Client: A methionine on one of the target's helices lies right in the binding site. The target is a DNA-binding protein from Pseudomonadota, possibly just one domain, and the binder is a nanobody.

Target sequence: MKTVLFEVASLEKVMERTKAALRAGKPDKYAHVSFDSAAHMARIMTPLRWGIVEAMTGAGPLGVRELARRLGRDVSAVHADCAALVTSGVIDRTPEGKYLFPFDHVKVQFDLHARAA

Starting nanobody: QVQLVESGGGLVQAGGSLRLSCAASGSISNALVKGWYRQAPGKERELVAAILSDGSTIYADSVKGRFTISRDNAKNTVYLQMNSLKPEDTAVYYCNFKILPPFSGLKRTISYWGKGTPVTVSS

Here is the predicted structure of the unmutated complex.
Amino acid sequence: MKTVLFEVASLEKVMERTKAALRAGKPDKYAHVSFDSAAHMARIMTPLRWGIVEAMTGAGPLGVRELARRLGRDVSAVHADCAALVTSGVIDRTPEGKYLFPFDHVKVQFDLHARAA
Amino acid sequence: QVQLVESGGGLVQAGGSLRLSCAASGSISNALVKGWYRQAPGKERELVAAILSDGSTIYADSVKGRFTISRDNAKNTVYLQMNSLKPEDTAVYYCNFKILPPFSGLKRTISYWGKGTPVTVSS
């Protein structure tokens, strides 16, 4: 089972987390996709794009026509969303021209903190 | 795509030394971590040593003072100098690179693993 964690983390926090995981001495449990902010995540991951990721989770490589059929969506619109997801780095494009989300499980986790004085 | 190739493993007597090398083929940018893990039969894979992009190093307590990690960024290579080897160091040693993709508006870290190089330390 391959799990990805969608999170909010600056590059500095990604480095700190990486150091902490190394000090724990075990391989990483999850792959990570780290957004700069909750607003950044919302800009990339629209409701329709979440639908694409849900359909692709555990599905293996899918062509755009098959993905559109599963979603009940226009092929051209699905293709545009997949291209945007590839450009942002959320999903991959295979050499055969299919789209791939190489994970079976998605966790989404981040904290919002009160502003400090 | 990145492929990692380990070399330098083999059979050595206790108290001896080995130098492992791991070379990355393909394009690499934004490597966060280069490191070595090991897995003995019946055990979980454990960190041995890592060198981070800022040059800092992390060692497992069991190898501290005996092993030294180093890198050659021009060759995309990481090394593990293993001195004063003990039978407990017997394991398959795996190279691991953690990389940020070059066009990351996100920080999607990608982890690559070598196929492993066996090290056997006889008494």

Consultant: That is target Met15, which meets binder Leu32. The binder's CDR1 and CDR2 loops face this helix, while CDR3 reaches the target strand around Ser34 and the loop at Gly89. Numbering is sequential along each chain, without an antibody scheme. All structures and binding outcomes here are computed, not measured.

Client: The first round puts tyrosine in place of Phe103 in CDR3, which grazes target Thr87. How well is this predicted to bind?

Consultant: About as well as before, by prediction, so the starting design remains the running best. The tyrosine finds no lasting contact, apparently leaving its hydroxyl without a partner.

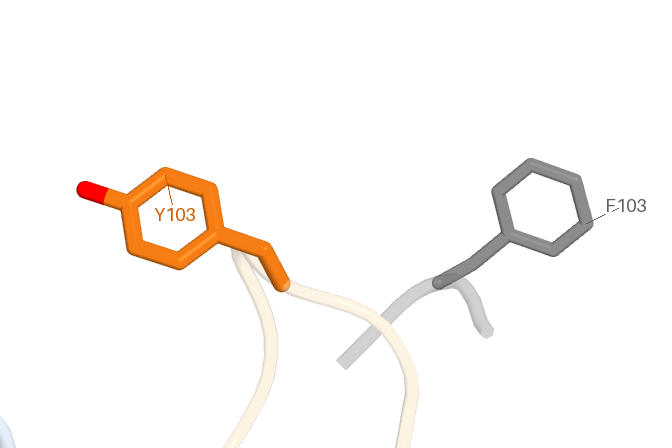
Tyrosine in place of binder Phe103, with no target residue near enough to draw; close-ups show old side chains gray, new ones orange and target residues blue. Only one of the repeated predictions is pictured each time, with dashes for its possible hydrogen bonds; the text follows the consensus of the predictions, so the two can differ.

Client: Take glycine in place of Asn30 in CDR1 and aspartate in place of Ser111 in CDR3. Neither original has a steady contact. Beneficial, detrimental or neutral?

Consultant: Beneficial, by prediction, and both carry forward. Binder Lys98 now meets target Thr18, but Gly30 makes no contact and Asp111 sits near the like-charged target Asp28. The contacts leave the gain unexplained.

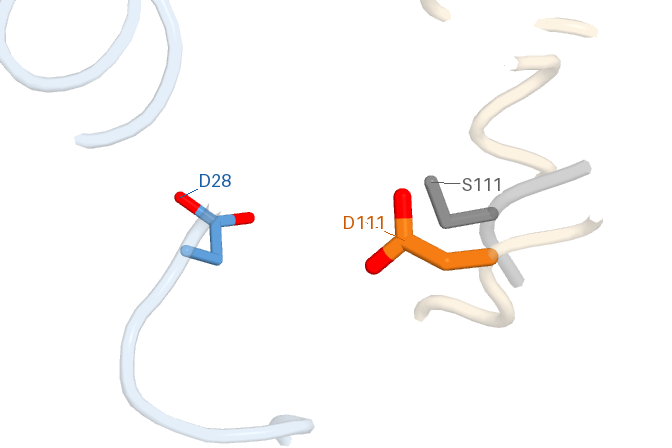
Aspartate in place of binder Ser111, with target Asp28.

Client: Next come isoleucine in place of Val33, which rests on target Leu22, and valine in place of Gly105, whose backbone hydrogen-bonds to target His40. Does this retain, exceed or fall short of the running best?

Consultant: It is predicted to fall far short, with no reliable binding pose. Both mutations add bulk, and valine also restricts the backbone, so either could be responsible.

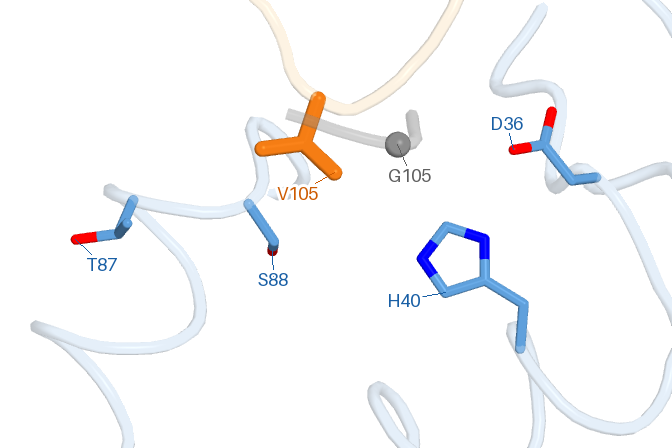
Valine in place of binder Gly105, with target Asp36, His40, Thr87 and Ser88.

Client: What about proline in place of Leu52 in CDR2 and tyrosine in place of Leu106 in CDR3? Leu52 touches target Lys19 and Leu22; Leu106 touches target Val33, Phe35, Ser88 and Gly89.

Consultant: It is predicted to bind less well. The tyrosine hydrogen-bonds to the backbone of target Gly89 but loses target Val33, and the proline loses Leu22. Proline may also distort CDR2, though the two effects cannot be separated here.

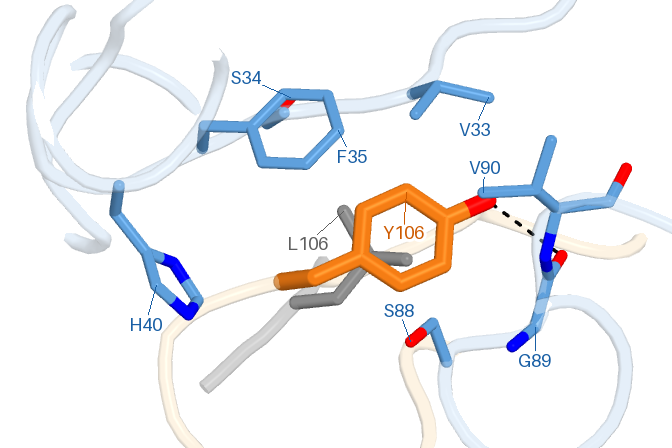
Tyrosine in place of binder Leu106, with target Val33, Phe35, Ser88 and Gly89.

Client: How would you label arginine in place of Leu100, a CDR3 residue that brushes target Leu11?

Consultant: Detrimental, in the prediction. Arginine still only brushes Leu11, while binder Phe103 leaves target Ser88 and Gly89, and binder Lys107 loses its hydrogen bond to target Ala9. A charge beside this greasy patch may unsettle the loop.

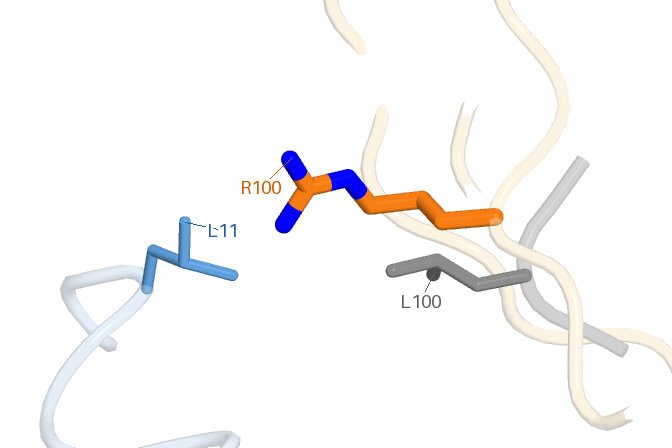
Arginine in place of binder Leu100, with target Leu11.

Client: Now alanine in place of Val33, against target Leu22, and leucine in place of Asp111, near target Asp28. Does predicted binding hold?

Consultant: It is expected to fall short. Leu111 lies against Asp28 without the charge repulsion, but Ala33 hardly reaches target Thr18 and Leu22. Thinner packing on the helix is one possible cause.

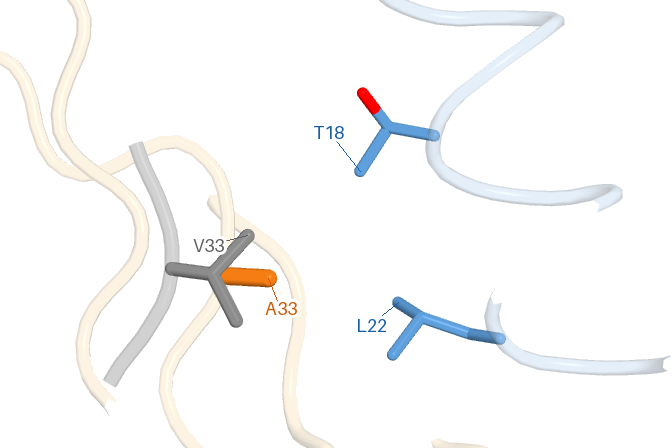
Alanine in place of binder Val33, with target Thr18 and Leu22.

Client: Consider phenylalanine in place of Leu52, serine in place of Asp54 and arginine in place of Leu100. The originals respectively touch target Lys19 and Leu22, form a salt bridge with Lys19, and brush Leu11. How well is it expected to bind?

Consultant: Far less well, as modelled, and no dependable pose emerges. The arginine is already unfavorable alone; removing the charge partner of Lys19 and crowding the helix with a ring could add to that.

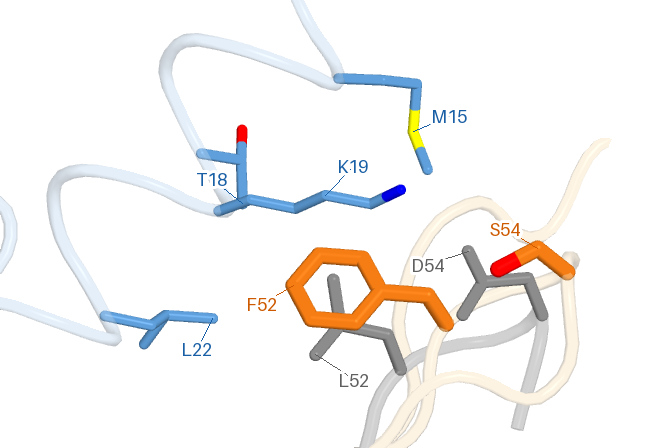
Phenylalanine and serine in place of binder Leu52 and Asp54, with target Met15, Thr18, Lys19 and Leu22.

Client: Then serine in place of Gly105, bonded to target His40, and tyrosine in place of Arg108. That arginine touches target Val33, hydrogen-bonds to the Gly89 backbone and pairs with Asp92. Your label?

Consultant: Strongly detrimental, as computed, with no convincing pose. Tyrosine cannot replace the salt bridge, and the loop may need glycine's flexibility, but neither mutation is tested alone.

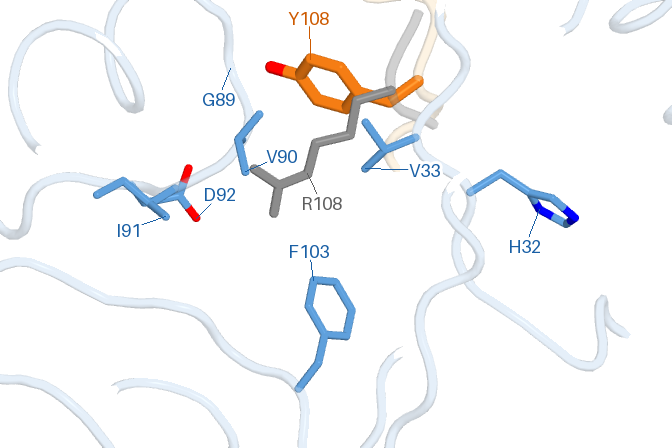
Tyrosine in place of binder Arg108, with target Val33, Gly89 and Asp92.

Client: Does leucine in place of Pro102, which has no regular target contact, retain, exceed or fall short?

Consultant: It is predicted to retain binding, and the running best is unchanged. Leucine makes no steady contact either, so it presumably has little to influence.

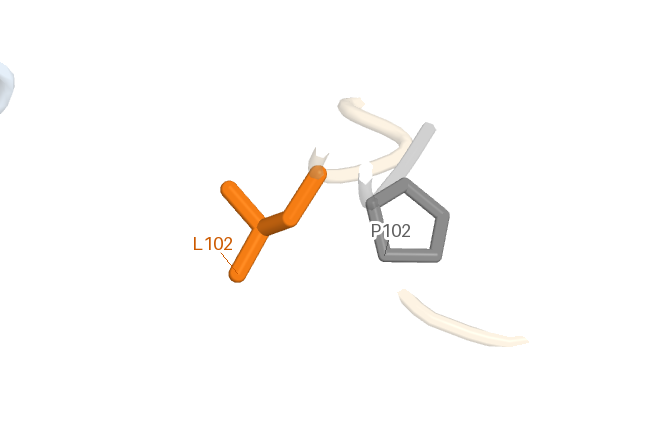
Leucine in place of binder Pro102, with no target residue near enough to draw.

Client: This round has asparagine in place of Leu32, tyrosine in place of Leu106 and threonine in place of Lys107. Leu32 touches target Met15 and Thr18, and Leu106 target Val33, Phe35, Ser88 and Gly89. Lys107 lies along target Ser10, Leu11 and Val14, hydrogen-bonds to Ala9 and Ser34, and pairs with Asp36. How well is it predicted to bind?

Consultant: Far better, in the prediction, and all three carry forward. Thr107 makes backbone-to-backbone hydrogen bonds with both target Ser34 and Ser88, and nestles against Phe35. Tyr106 covers Ser88 and Gly89, while Asn32 only skims Met15. Binder Leu100 now settles on target Val14 and Met15. Threonine suits an extended backbone, and removing the long lysine may make room for Leu100, though the credit belongs to the set.

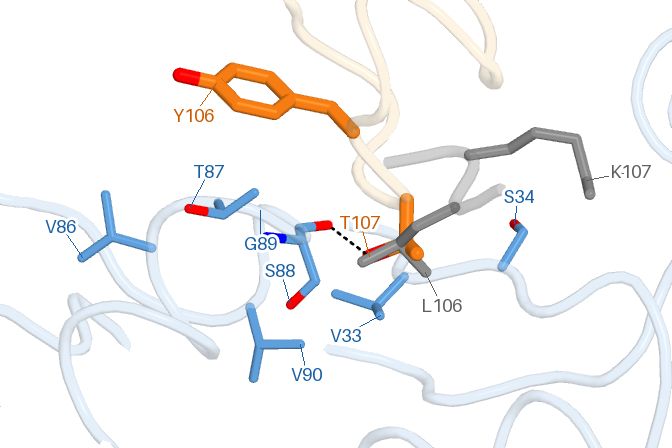
Threonine and tyrosine in place of binder Lys107 and Leu106, with target Val33, Ser34, Ser88 and Gly89.

Client: With Leu100 now on target Val14 and Met15, what label does arginine in place of Leu100 get?

Consultant: Strongly detrimental, by prediction. The arginine leaves that patch to pair with target Asp28, and binder Lys98 loses its own salt bridge there. Hydrophobic packing seems to be surrendered for a mere exchange of charge partners.

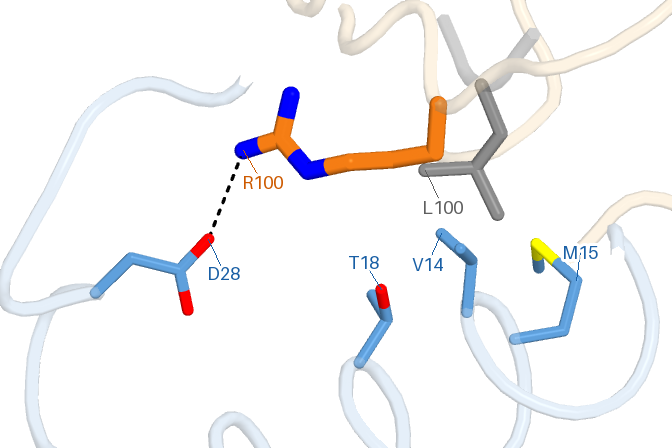
Arginine in place of binder Leu100, with target Val14, Met15, Thr18 and Asp28.

Client: Take leucine in place of Pro101, and glutamine in place of both Tyr106 and Arg108. Pro101 grazes target Leu11, Val14 and Ser34, and Tyr106 covers Ser88 and Gly89. Arg108 bonds to the backbone of target Gly89 and Val90, touches target Phe103 and pairs with Asp92. Does modelled binding hold?

Consultant: It is predicted to fall far short. The pose shifts, Leu101 has no steady contact and Gln108 makes only glancing ones. Gln106 hydrogen-bonds to target His40 and Ser88, but binder Thr107 loses its backbone pairing with Ser88. The new bonds apparently cannot replace the old anchors.

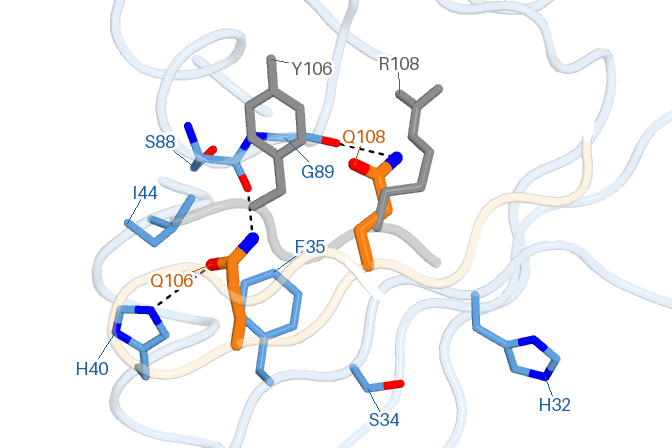
Glutamine in place of binder Arg108 and Tyr106, with target His32, Phe35, His40, Ser88 and Gly89.

Client: How about tyrosine in place of Phe103, now without steady contact, and leucine in place of Tyr106, which covers target Ser88 and Gly89?

Consultant: It is expected to bind far less well. Tyr103 stays unengaged, and Leu106 scarcely reaches target Ser34 and Ser88. I suspect the lost ring at 106, since a flat face can lie closely against glycine's exposed backbone.

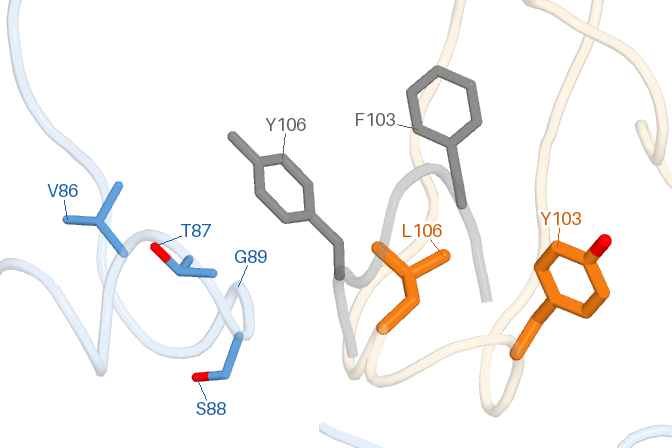
Leucine and tyrosine in place of binder Tyr106 and Phe103, with target Val86, Thr87, Ser88 and Gly89.

Client: Label isoleucine in place of Arg108, the residue holding target Gly89, Val90, Phe103 and Asp92.

Consultant: Strongly detrimental, as modelled. Isoleucine touches target Val33 and Gly89 but offers neither the hydrogen bonds nor the salt bridge, and binder Leu100 slips off target Val14. This single mutation suggests the position needs arginine's reach and polar tip.

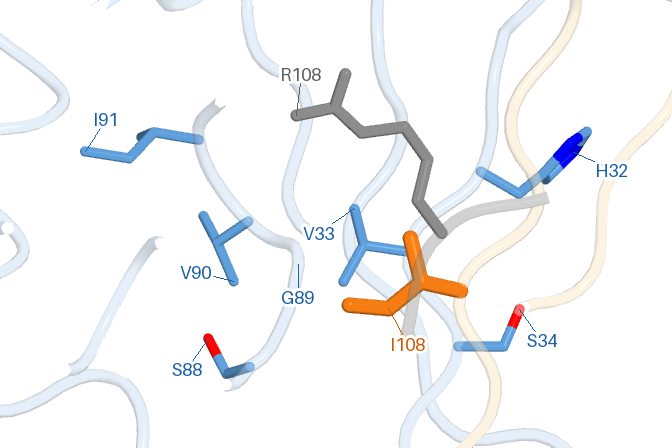
Isoleucine in place of binder Arg108, with target Val33, Gly89 and Val90.

Client: Next are leucine in place of Ile58, arginine in place of Leu100 and phenylalanine in place of Pro101. Ile58, in CDR2, touches target Leu22 and Arg23; Leu100 touches Val14 and Met15; Pro101 grazes Leu11, Val14 and Ser34. How does it compare?

Consultant: It is expected to fall far short, with no trustworthy pose. The arginine is very costly alone, so this says little about the other two.

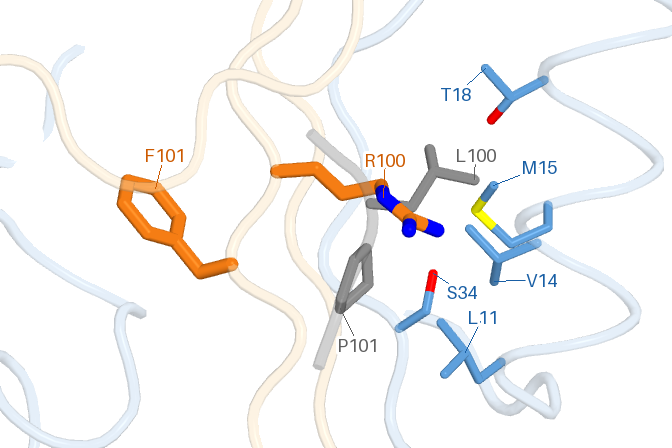
Arginine and phenylalanine in place of binder Leu100 and Pro101, with target Leu11, Val14, Met15 and Ser34.

Client: And glutamine in place of Gly105, tyrosine in place of Thr107 and methionine in place of Arg108? Gly105 skims target Ser88, Thr107 bonds to Ser34 and Ser88, and Arg108 to Gly89, Val90 and Asp92.

Consultant: It is predicted to bind far less well, and the pose cannot be placed with confidence. Methionine lacks arginine's polar tip, and the larger residues at 105 and 107 may obstruct the backbone pairing.

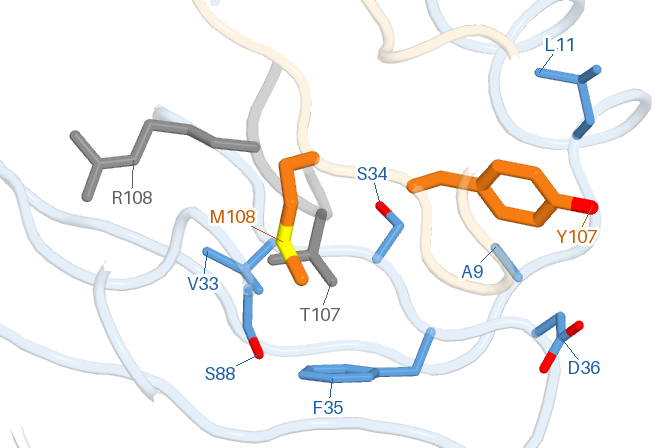
Methionine and tyrosine in place of binder Arg108 and Thr107, with target Val33, Ser34, Phe35 and Ser88.

Client: What label goes to tyrosine in place of Phe103 alone, on this running best, where the phenylalanine has no steady contact?

Consultant: Beneficial, by prediction, and it is kept. Tyr103 has no steady contact either. Binder Asn32, Ile58 and Pro101 gain contacts with target Met15, Lys19 and Ser34 respectively, while others disappear, including binder Val33 on target Leu22. The cause is unclear. It does point to leucine at 106 as the liability in the earlier pair.

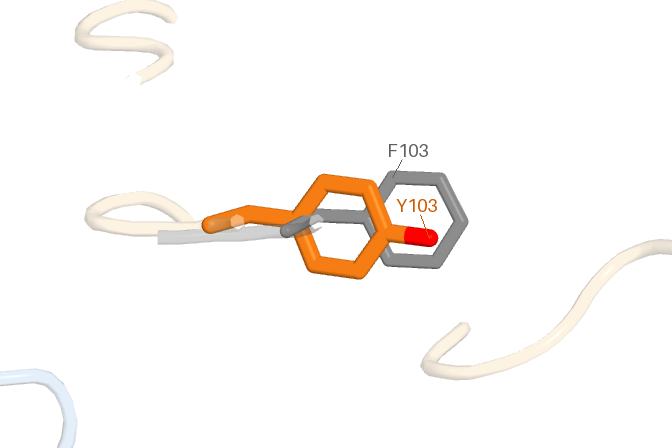
Tyrosine in place of binder Phe103, with no target residue near enough to draw.

Client: Which design is best overall?

Consultant: This one, predicted to bind far better than the start, with a confidently modelled interface. It carries Gly30, Asn32, Tyr103, Tyr106, Thr107 and Asp111.

Final nanobody: QVQLVESGGGLVQAGGSLRLSCAASGSISGANVKGWYRQAPGKERELVAAILSDGSTIYADSVKGRFTISRDNAKNTVYLQMNSLKPEDTAVYYCNFKILPPYSGYTRTIDYWGKGTPVTVSS

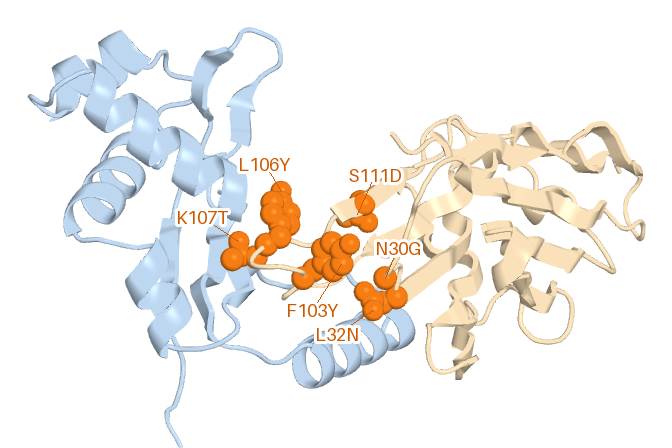
The final complex, with the target pale blue, the binder pale orange and side chains that differ from the start as orange spheres.

Client: So what does this target want from a binder?

Consultant: The predictions favor a CDR3 fitted between the target's strand and its Gly89 loop. That means threonine at 107, its backbone paired with target Ser34 and Ser88, tyrosine at 106 over Ser88 and Gly89, and arginine at 108. In the final model, that arginine bonds to the backbone of target His32 and touches target Val33, Gly89 and Phe103, so its value may go beyond the earlier Asp92 salt bridge.

Along the target helix, they favor hydrophobic side chains: binder Leu100 on Val14, Met15 and Thr18, Leu52 on Met15 and Lys19, and Leu47 and Ile58 on Leu22, with binder Asp54 balancing Lys19.

They argue against arginine at 100, leucine back at 106 and giving up Arg108. Replacing Gly105 or Leu52 also looks risky, though those mutations only ever appear alongside others.